# Fitting a minibinder to a DUF1801 domain-containing protein

How does a small protein hold on to a mostly helical surface where nonpolar side chains lie among acids, amides and lysines? Covering the nonpolar groups is favorable, but any polar group buried along with them needs a partner to replace the water it loses. This is the problem that a site on a DUF1801 domain-containing protein poses for a two-helix, 64-residue minibinder. All structures and binding outcomes here are computed, with no measurements behind them.

The target sequence: MKTDLIEIFQTIRASLQPYATLGFDNRTNSETIYDLWSNKNVEIDGTKRNELFFCSISIESDSVHLHIFPNDSNSDLKTVVADELGKLQTEDGVIKIQSLDDSLMEQIESAISASYKLYKERGWVV

The starting binder: QKPGESPAEFEERRARILRQRDEALAIFQQYYAALLAASGVVTDEQEDALLAEYQGMLKKIWSQ

Here is the predicted structure of the unmutated complex.
Amino acid sequence: MKTDLIEIFQTIRASLQPYATLGFDNRTNSETIYDLWSNKNVEIDGTKRNELFFCSISIESDSVHLHIFPNDSNSDLKTVVADELGKLQTEDGVIKIQSLDDSLMEQIESAISASYKLYKERGWVV
Amino acid sequence: QKPGESPAEFEERRARILRQRDEALAIFQQYYAALLAASGVVTDEQEDALLAEYQGMLKKIWSQ
């Protein structure tokens, strides 16, 4: 069980780093923030975009914040987020993490992997 | 950081976390080298295998 916010952040950040080699661009890389964006030109529901958010993780005052997917209220996203992880999610779609065990880490890994595969399927990343 | 933790215990925990971060960076470099060694287009199957191996090595690092 990890409760040190720096430890939680670094554990999850390490899991995200390979995606920077799989078509996503890391725009912010600091001791407290790591994010991933797609720079692909896409059209979503008739709207053209030259960038698309993928995920981010940050150390906040009393928790680590994880953002997965630009519209976290989307029902497809909720389908890939497991029960334990989904219970940590606020109305804004932010997942607030104060403790990290192996089960929660596996759920985070699975959610990011599923989101990546969705991005590939929809042509949102190279 | 934890209640009741001595300064020495805190420094030992901080040093461990930083060591594990450095080990994870080394594992990432191994993953990236394997990705670059794959000539041409990497298939979805090859990607999944590289990611699974990487995640498995991370679990060994971040285990207590």

Each round applies one or two swaps to the running best, initially the starting binder. Residues belong to the binder unless marked as the target's.

## Along the two helices

After Ile17 to Val and Phe28 to Leu, how well does the design bind? Far less well, by prediction, so both swaps are dropped. In helix 1, Ile17 rests against target Asp4 and Glu7, while Phe28 covers target Gln17, Pro18 and Thr21. Neither smaller replacement keeps a stable contact, and the binder shifts. Lost packing is a likely cause, though the blame cannot be divided.

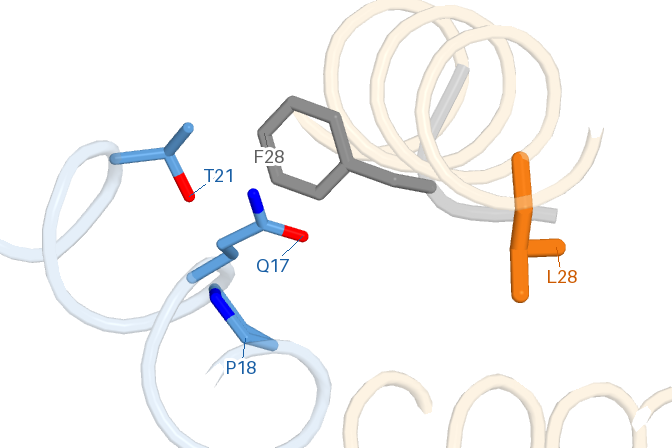
Phe28 to Leu, with the old side chain gray, the new one orange, and target Gln17, Pro18 and Thr21 blue. Dashes in these pictures mark polar contacts in a single prediction; only those that persist from model to model count as bonds in the text.

Does the design bind less well than the running best after Leu58 to Met? No, it is predicted to bind about the same, and leucine stays. This helix 2 residue lies against target Ala14 and Ser15. Methionine, similarly nonpolar, keeps only the alanine contact, at no apparent cost.

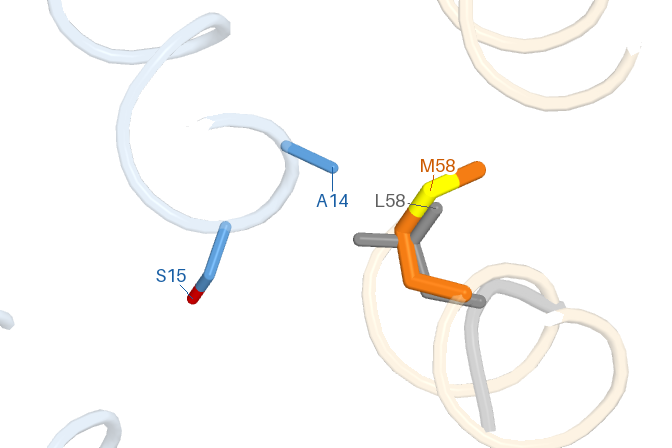
Leu58 to Met beside target Ala14 and Ser15.

What happens when the binder carries Gln55 to Thr and Gln64 to Phe? Predicted binding stays level, and neither is kept. Threonine gives up the hydrogen bonds from helix 2 to target Ser15. The terminal Phe64 gains a contact with target Lys2, while Trp62 loses its packing against target Lys2, Glu7 and Gln10. Gains and losses may offset each other, or each may matter little.

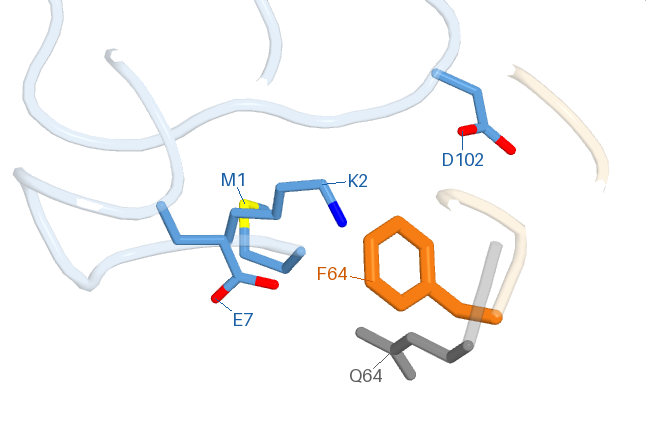
Gln64 to Phe near target Met1, Lys2, Glu7 and Asp102.

Would Ala24 to Glu leave binding unaffected? Essentially yes, in the model, so alanine remains. The longer side chain reaches from helix 1 to target Ala14, which alanine only grazes. Binder Lys2 gains a salt bridge to target Asp4, but Arg21 leaves target Gln10, suggesting a rearrangement without net benefit.

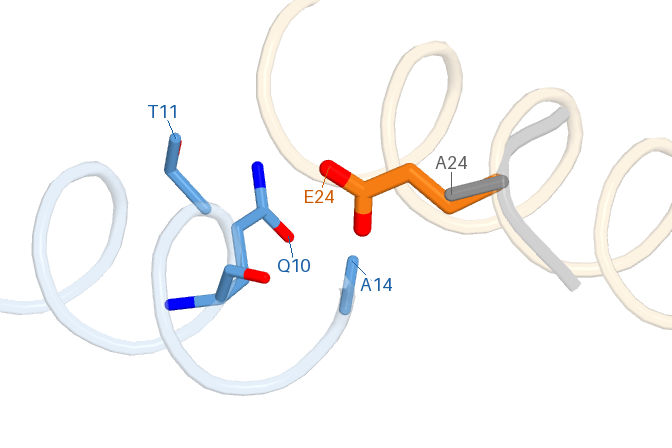
Ala24 to Glu near target Gln10, Thr11 and Ala14.

## The amino terminus and the charged contacts

How do Gln1 to Glu and Glu47 to Arg alter recognition of the target? Predicted recognition worsens, and the pair is discarded. Position 1 has no lasting contact either way. Glu47, in helix 2, hydrogen-bonds to target Tyr116 and pairs with target Lys120, whereas arginine retains only the packing against target Leu22. That makes position 47 the likelier cause, although this round does not isolate it.

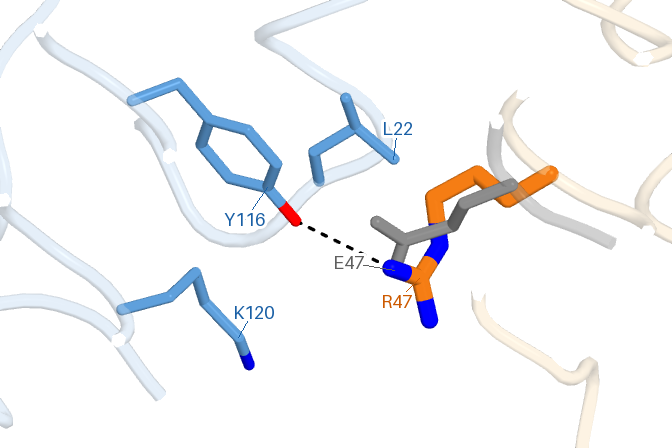
Glu47 to Arg beside target Leu22, Tyr116 and Lys120.

After Gln1 to Ser, how well does the design bind? It is predicted to bind far better and becomes the running best. Neither residue at this loop position touches the target consistently, so the contacts do not explain the gain.

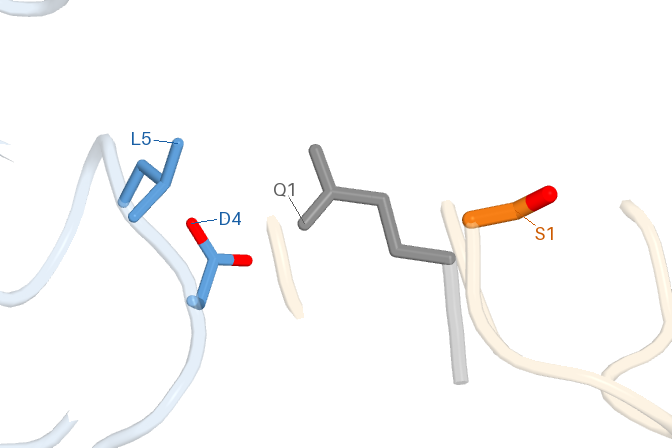
Gln1 to Ser, with target Asp4 and Leu5.

Is this a weaker binder after Arg13 to Tyr and Leu51 to Met? No, computed binding is about the same, and neither swap is adopted. In helix 1, Tyr13 replaces a salt bridge to target Asp4 with a hydrogen bond and packing. In helix 2, Met51 stays on target Pro18 and trades target Leu22 for target Tyr19. Both look like roughly even exchanges.

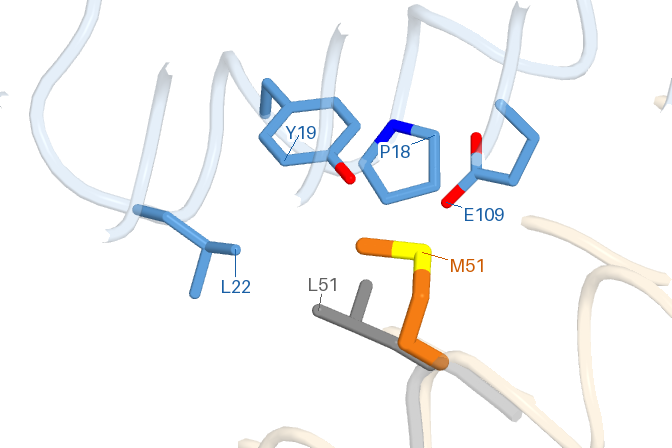
Leu51 to Met among target Pro18, Tyr19, Leu22 and Glu109.

What happens with Glu47 to Arg alone? Predicted binding deteriorates, so glutamate stays. Its bonds to target Tyr116 and Lys120 disappear again, as does the salt bridge from Asp44 to that lysine. This time the loss belongs to one swap. Plausibly, arginine cannot accept the tyrosine's hydrogen bond and brings unwelcome positive charge toward the lysine.

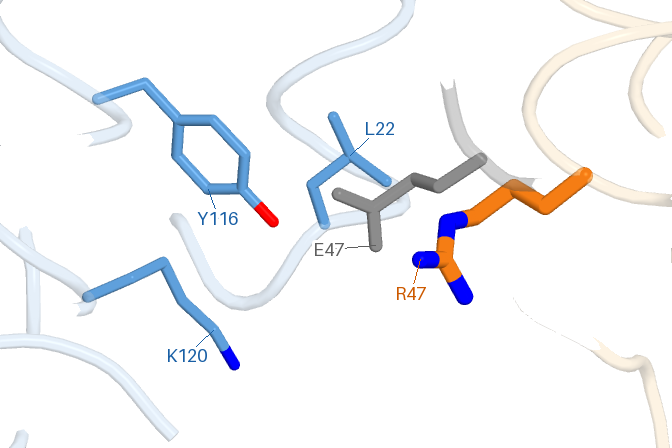
Glu47 to Arg, with target Leu22, Tyr116 and Lys120.

## The nonpolar middle

Would Leu25 to Ser and Phe28 to Asn leave binding unaffected? No, it is expected to drop sharply, and both are rejected. Ser25 loses leucine's light touch on target Gln17. Asn28 only brushes target Gln17 and Pro18, and nearby Tyr31 lets go of target Thr21. Both rounds that replace Phe28 fare badly, suggesting that its broad ring matters, though each includes a second swap.

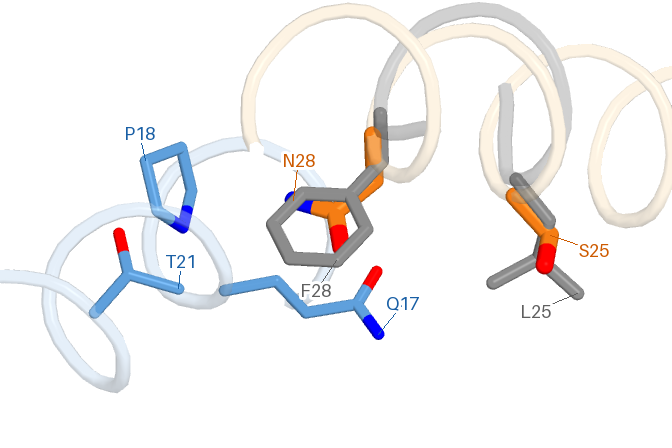
Phe28 to Asn and Leu25 to Ser near target Gln17, Pro18 and Thr21.

How do Leu35 to Ser and Leu58 to Thr alter recognition? It is essentially unchanged in the model, and both leucines remain. Ser35, in helix 1, loses a marginal contact with target Thr21, and Thr58 no longer reaches target Ala14 or Ser15. The binder resettles, bringing Phe10 and Arg13 to target Glu7, which may compensate.

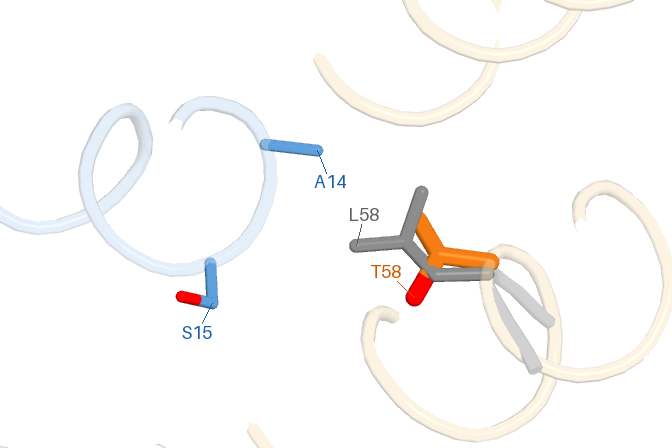
Leu58 to Thr beside target Ala14 and Ser15.

After Arg16 to Val and Tyr54 to Thr, how well does the design bind? Much less well, by prediction, so the running best stands. Val16 cannot form the salt bridge from helix 1 to target Glu7. Tyr54, in helix 2, covers target Ala14 and Pro18 and hydrogen-bonds to that alanine's backbone, while threonine scarcely reaches the proline. The binder also moves, and either loss could contribute.

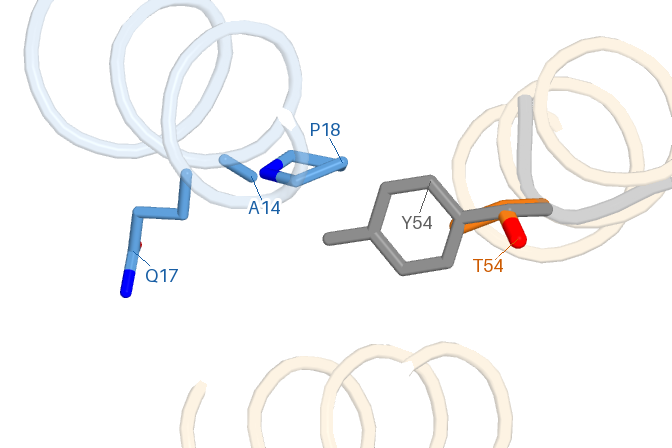
Tyr54 to Thr near target Ala14, Gln17 and Pro18.

Is binding weaker after Leu35 to Phe and Tyr54 to Ile? Yes, it is predicted to be far weaker, and neither swap survives. Phe35 finds no steady partner. Ile54 keeps target Pro18 but loses both the packing and the hydrogen bond at target Ala14, and Tyr31 disengages too. Losing Tyr54 is common to this round and the last, which suggests that the site suits a long ring tipped with a hydroxyl.

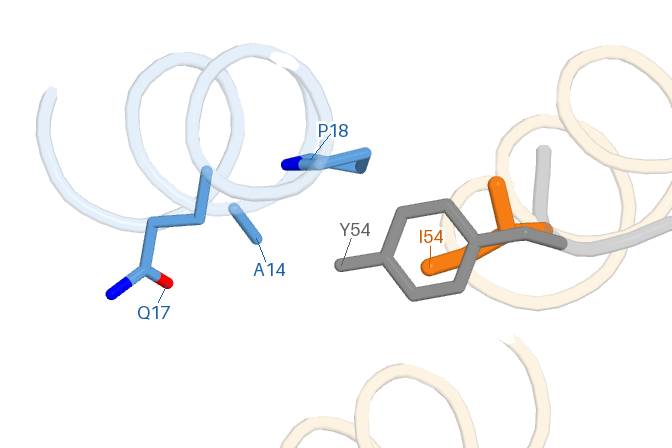
Tyr54 to Ile near target Ala14, Gln17 and Pro18.

## The first half of helix 1

What happens when the binder carries Arg14 to Met and Arg21 to Tyr? Predicted binding improves, and both join Ser1 in the running best. Arg14 has no steady contact, whereas Met14 lies against target Glu7 and Gln10. Position 21 moves from target Gln10 to target Thr11 and Ala14. The binder shifts, placing Phe10 on target Asp4 and Glu7, while Arg13 replaces Arg16 as that glutamate's partner. Added packing may explain the gain, but neither swap can claim it alone.

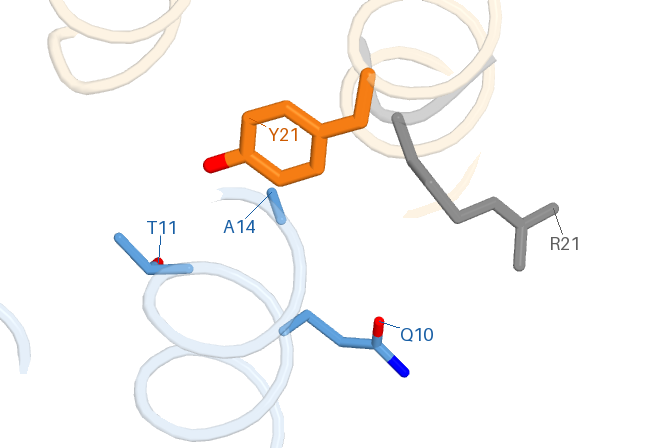
Arg21 to Tyr near target Gln10, Thr11 and Ala14, with the old binder laid onto the new pose.

Would Phe10 to Tyr leave binding unaffected? Yes, the prediction is essentially level, and phenylalanine stays. Tyrosine adds a hydrogen bond to target Asp4 but loses contact with target Glu7, apparently an even trade.

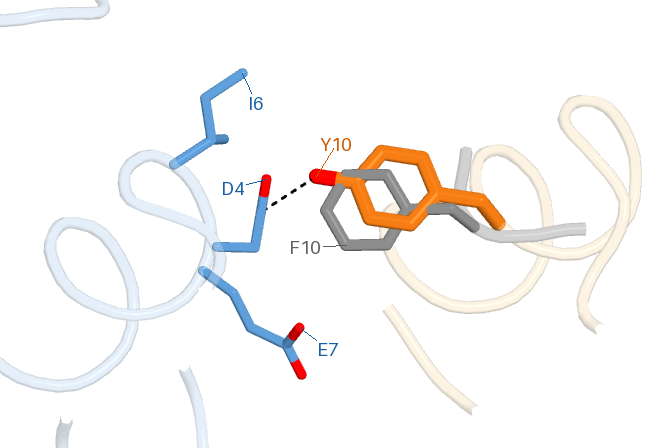
Phe10 to Tyr beside target Asp4, Ile6 and Glu7.

## Either side of the turn

How do Tyr32 to Thr and Glu47 to Leu alter recognition? Modelled recognition worsens greatly, and both are dropped. Tyr32, late in helix 1, lies over target Thr21 and Leu22, which threonine fails to hold. Leu47 still meets target Leu22 but cannot bond to target Tyr116 or Lys120, and the binder slips. This fits a need for glutamate's polar group, although the missing ring may also contribute.

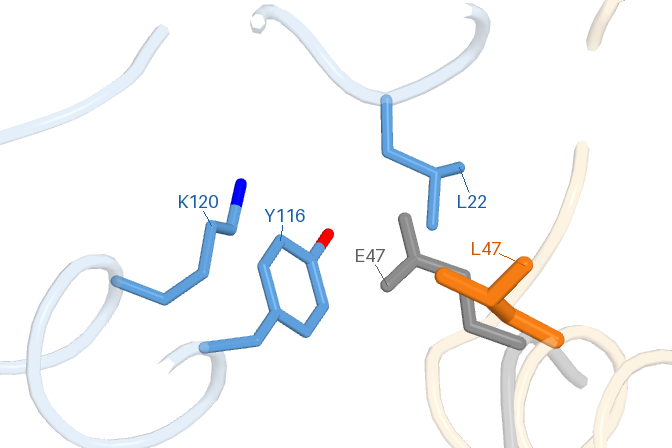
Glu47 to Leu beside target Leu22, Tyr116 and Lys120.

After Asp44 to Arg and Asp48 to Gln, how well does the design bind? About as well as before, by prediction, so neither helix 2 swap is kept. Arg44 rests against target Lys120 and hydrogen-bonds to its backbone, while Gln48 loses a faint contact with target Lys117. The salt bridges from Asp44 and Glu47 to target Lys120 both vanish. Either the new contacts compensate, or Glu47 matters more for its bond to target Tyr116.

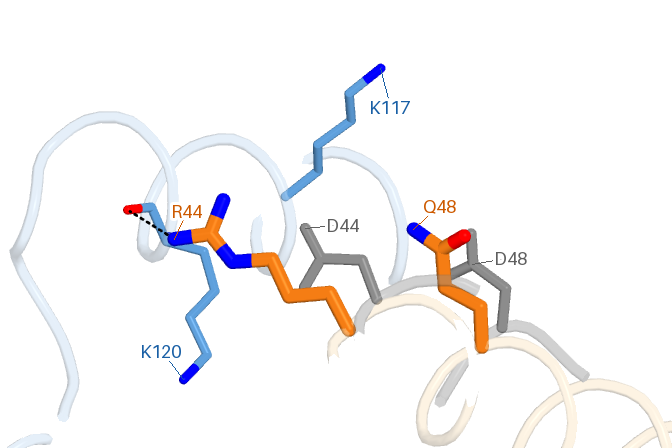
Asp44 to Arg and Asp48 to Gln near target Lys117 and Lys120.

Does the design bind less well after Gln30 to Glu? No, it is expected to bind about the same, and glutamine is retained. Neither side chain engages the target from this helix 1 position, so the added charge presumably stays in solvent.

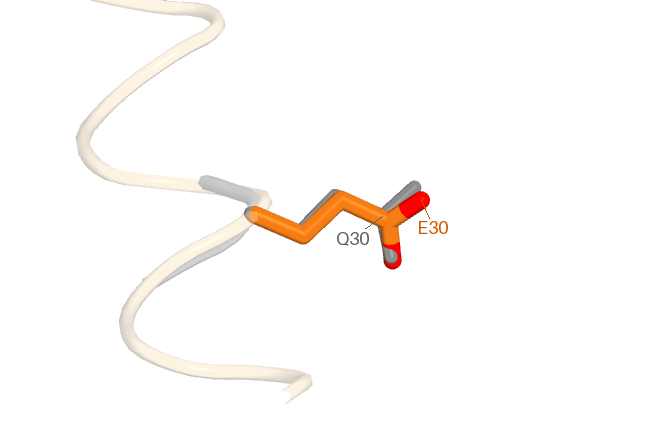
Gln30 to Glu, with no target residue close enough to be drawn.

## The whole interface

The best design overall carries Gln1 to Ser, Arg14 to Met and Arg21 to Tyr. It is predicted to bind far better than the start, and its interface is modelled with confidence.

Its sequence: SKPGESPAEFEERMARILRQYDEALAIFQQYYAALLAASGVVTDEQEDALLAEYQGMLKKIWSQ

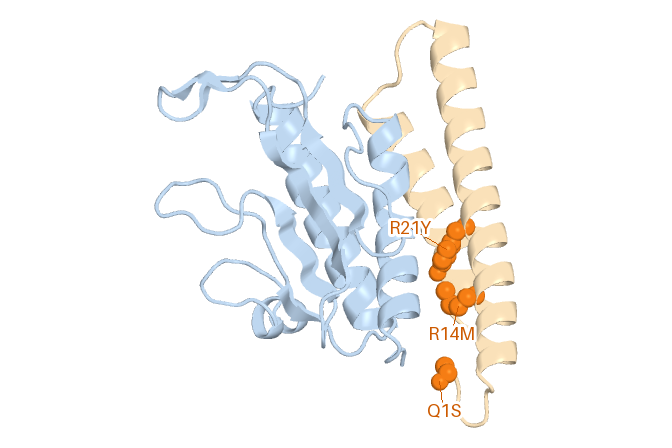
The final complex, with the target pale blue, the binder pale orange, and side chains that differ from the start as orange spheres.

What does this target want from a binder? The predictions favor aromatic side chains over the stretch from target Ala14 to target Leu22: Phe28, Tyr32 and Tyr54, the last with a hydrogen bond to the target's backbone. The evidence for each comes from paired swaps. They also favor glutamate at position 47, facing target Tyr116 and Lys120, and Met14 together with Tyr21 along the stretch from target Glu7 to target Ala14. Serine is preferred at position 1, for reasons the contacts do not reveal.

Positions 10, 13, 24, 30, 44, 48, 51, 55, 58 and 64 tolerate the swaps tried, even though several touch the target. The predictions argue against replacing the central rings with smaller side chains, whether polar or nonpolar, and against arginine, and possibly leucine, in place of Glu47.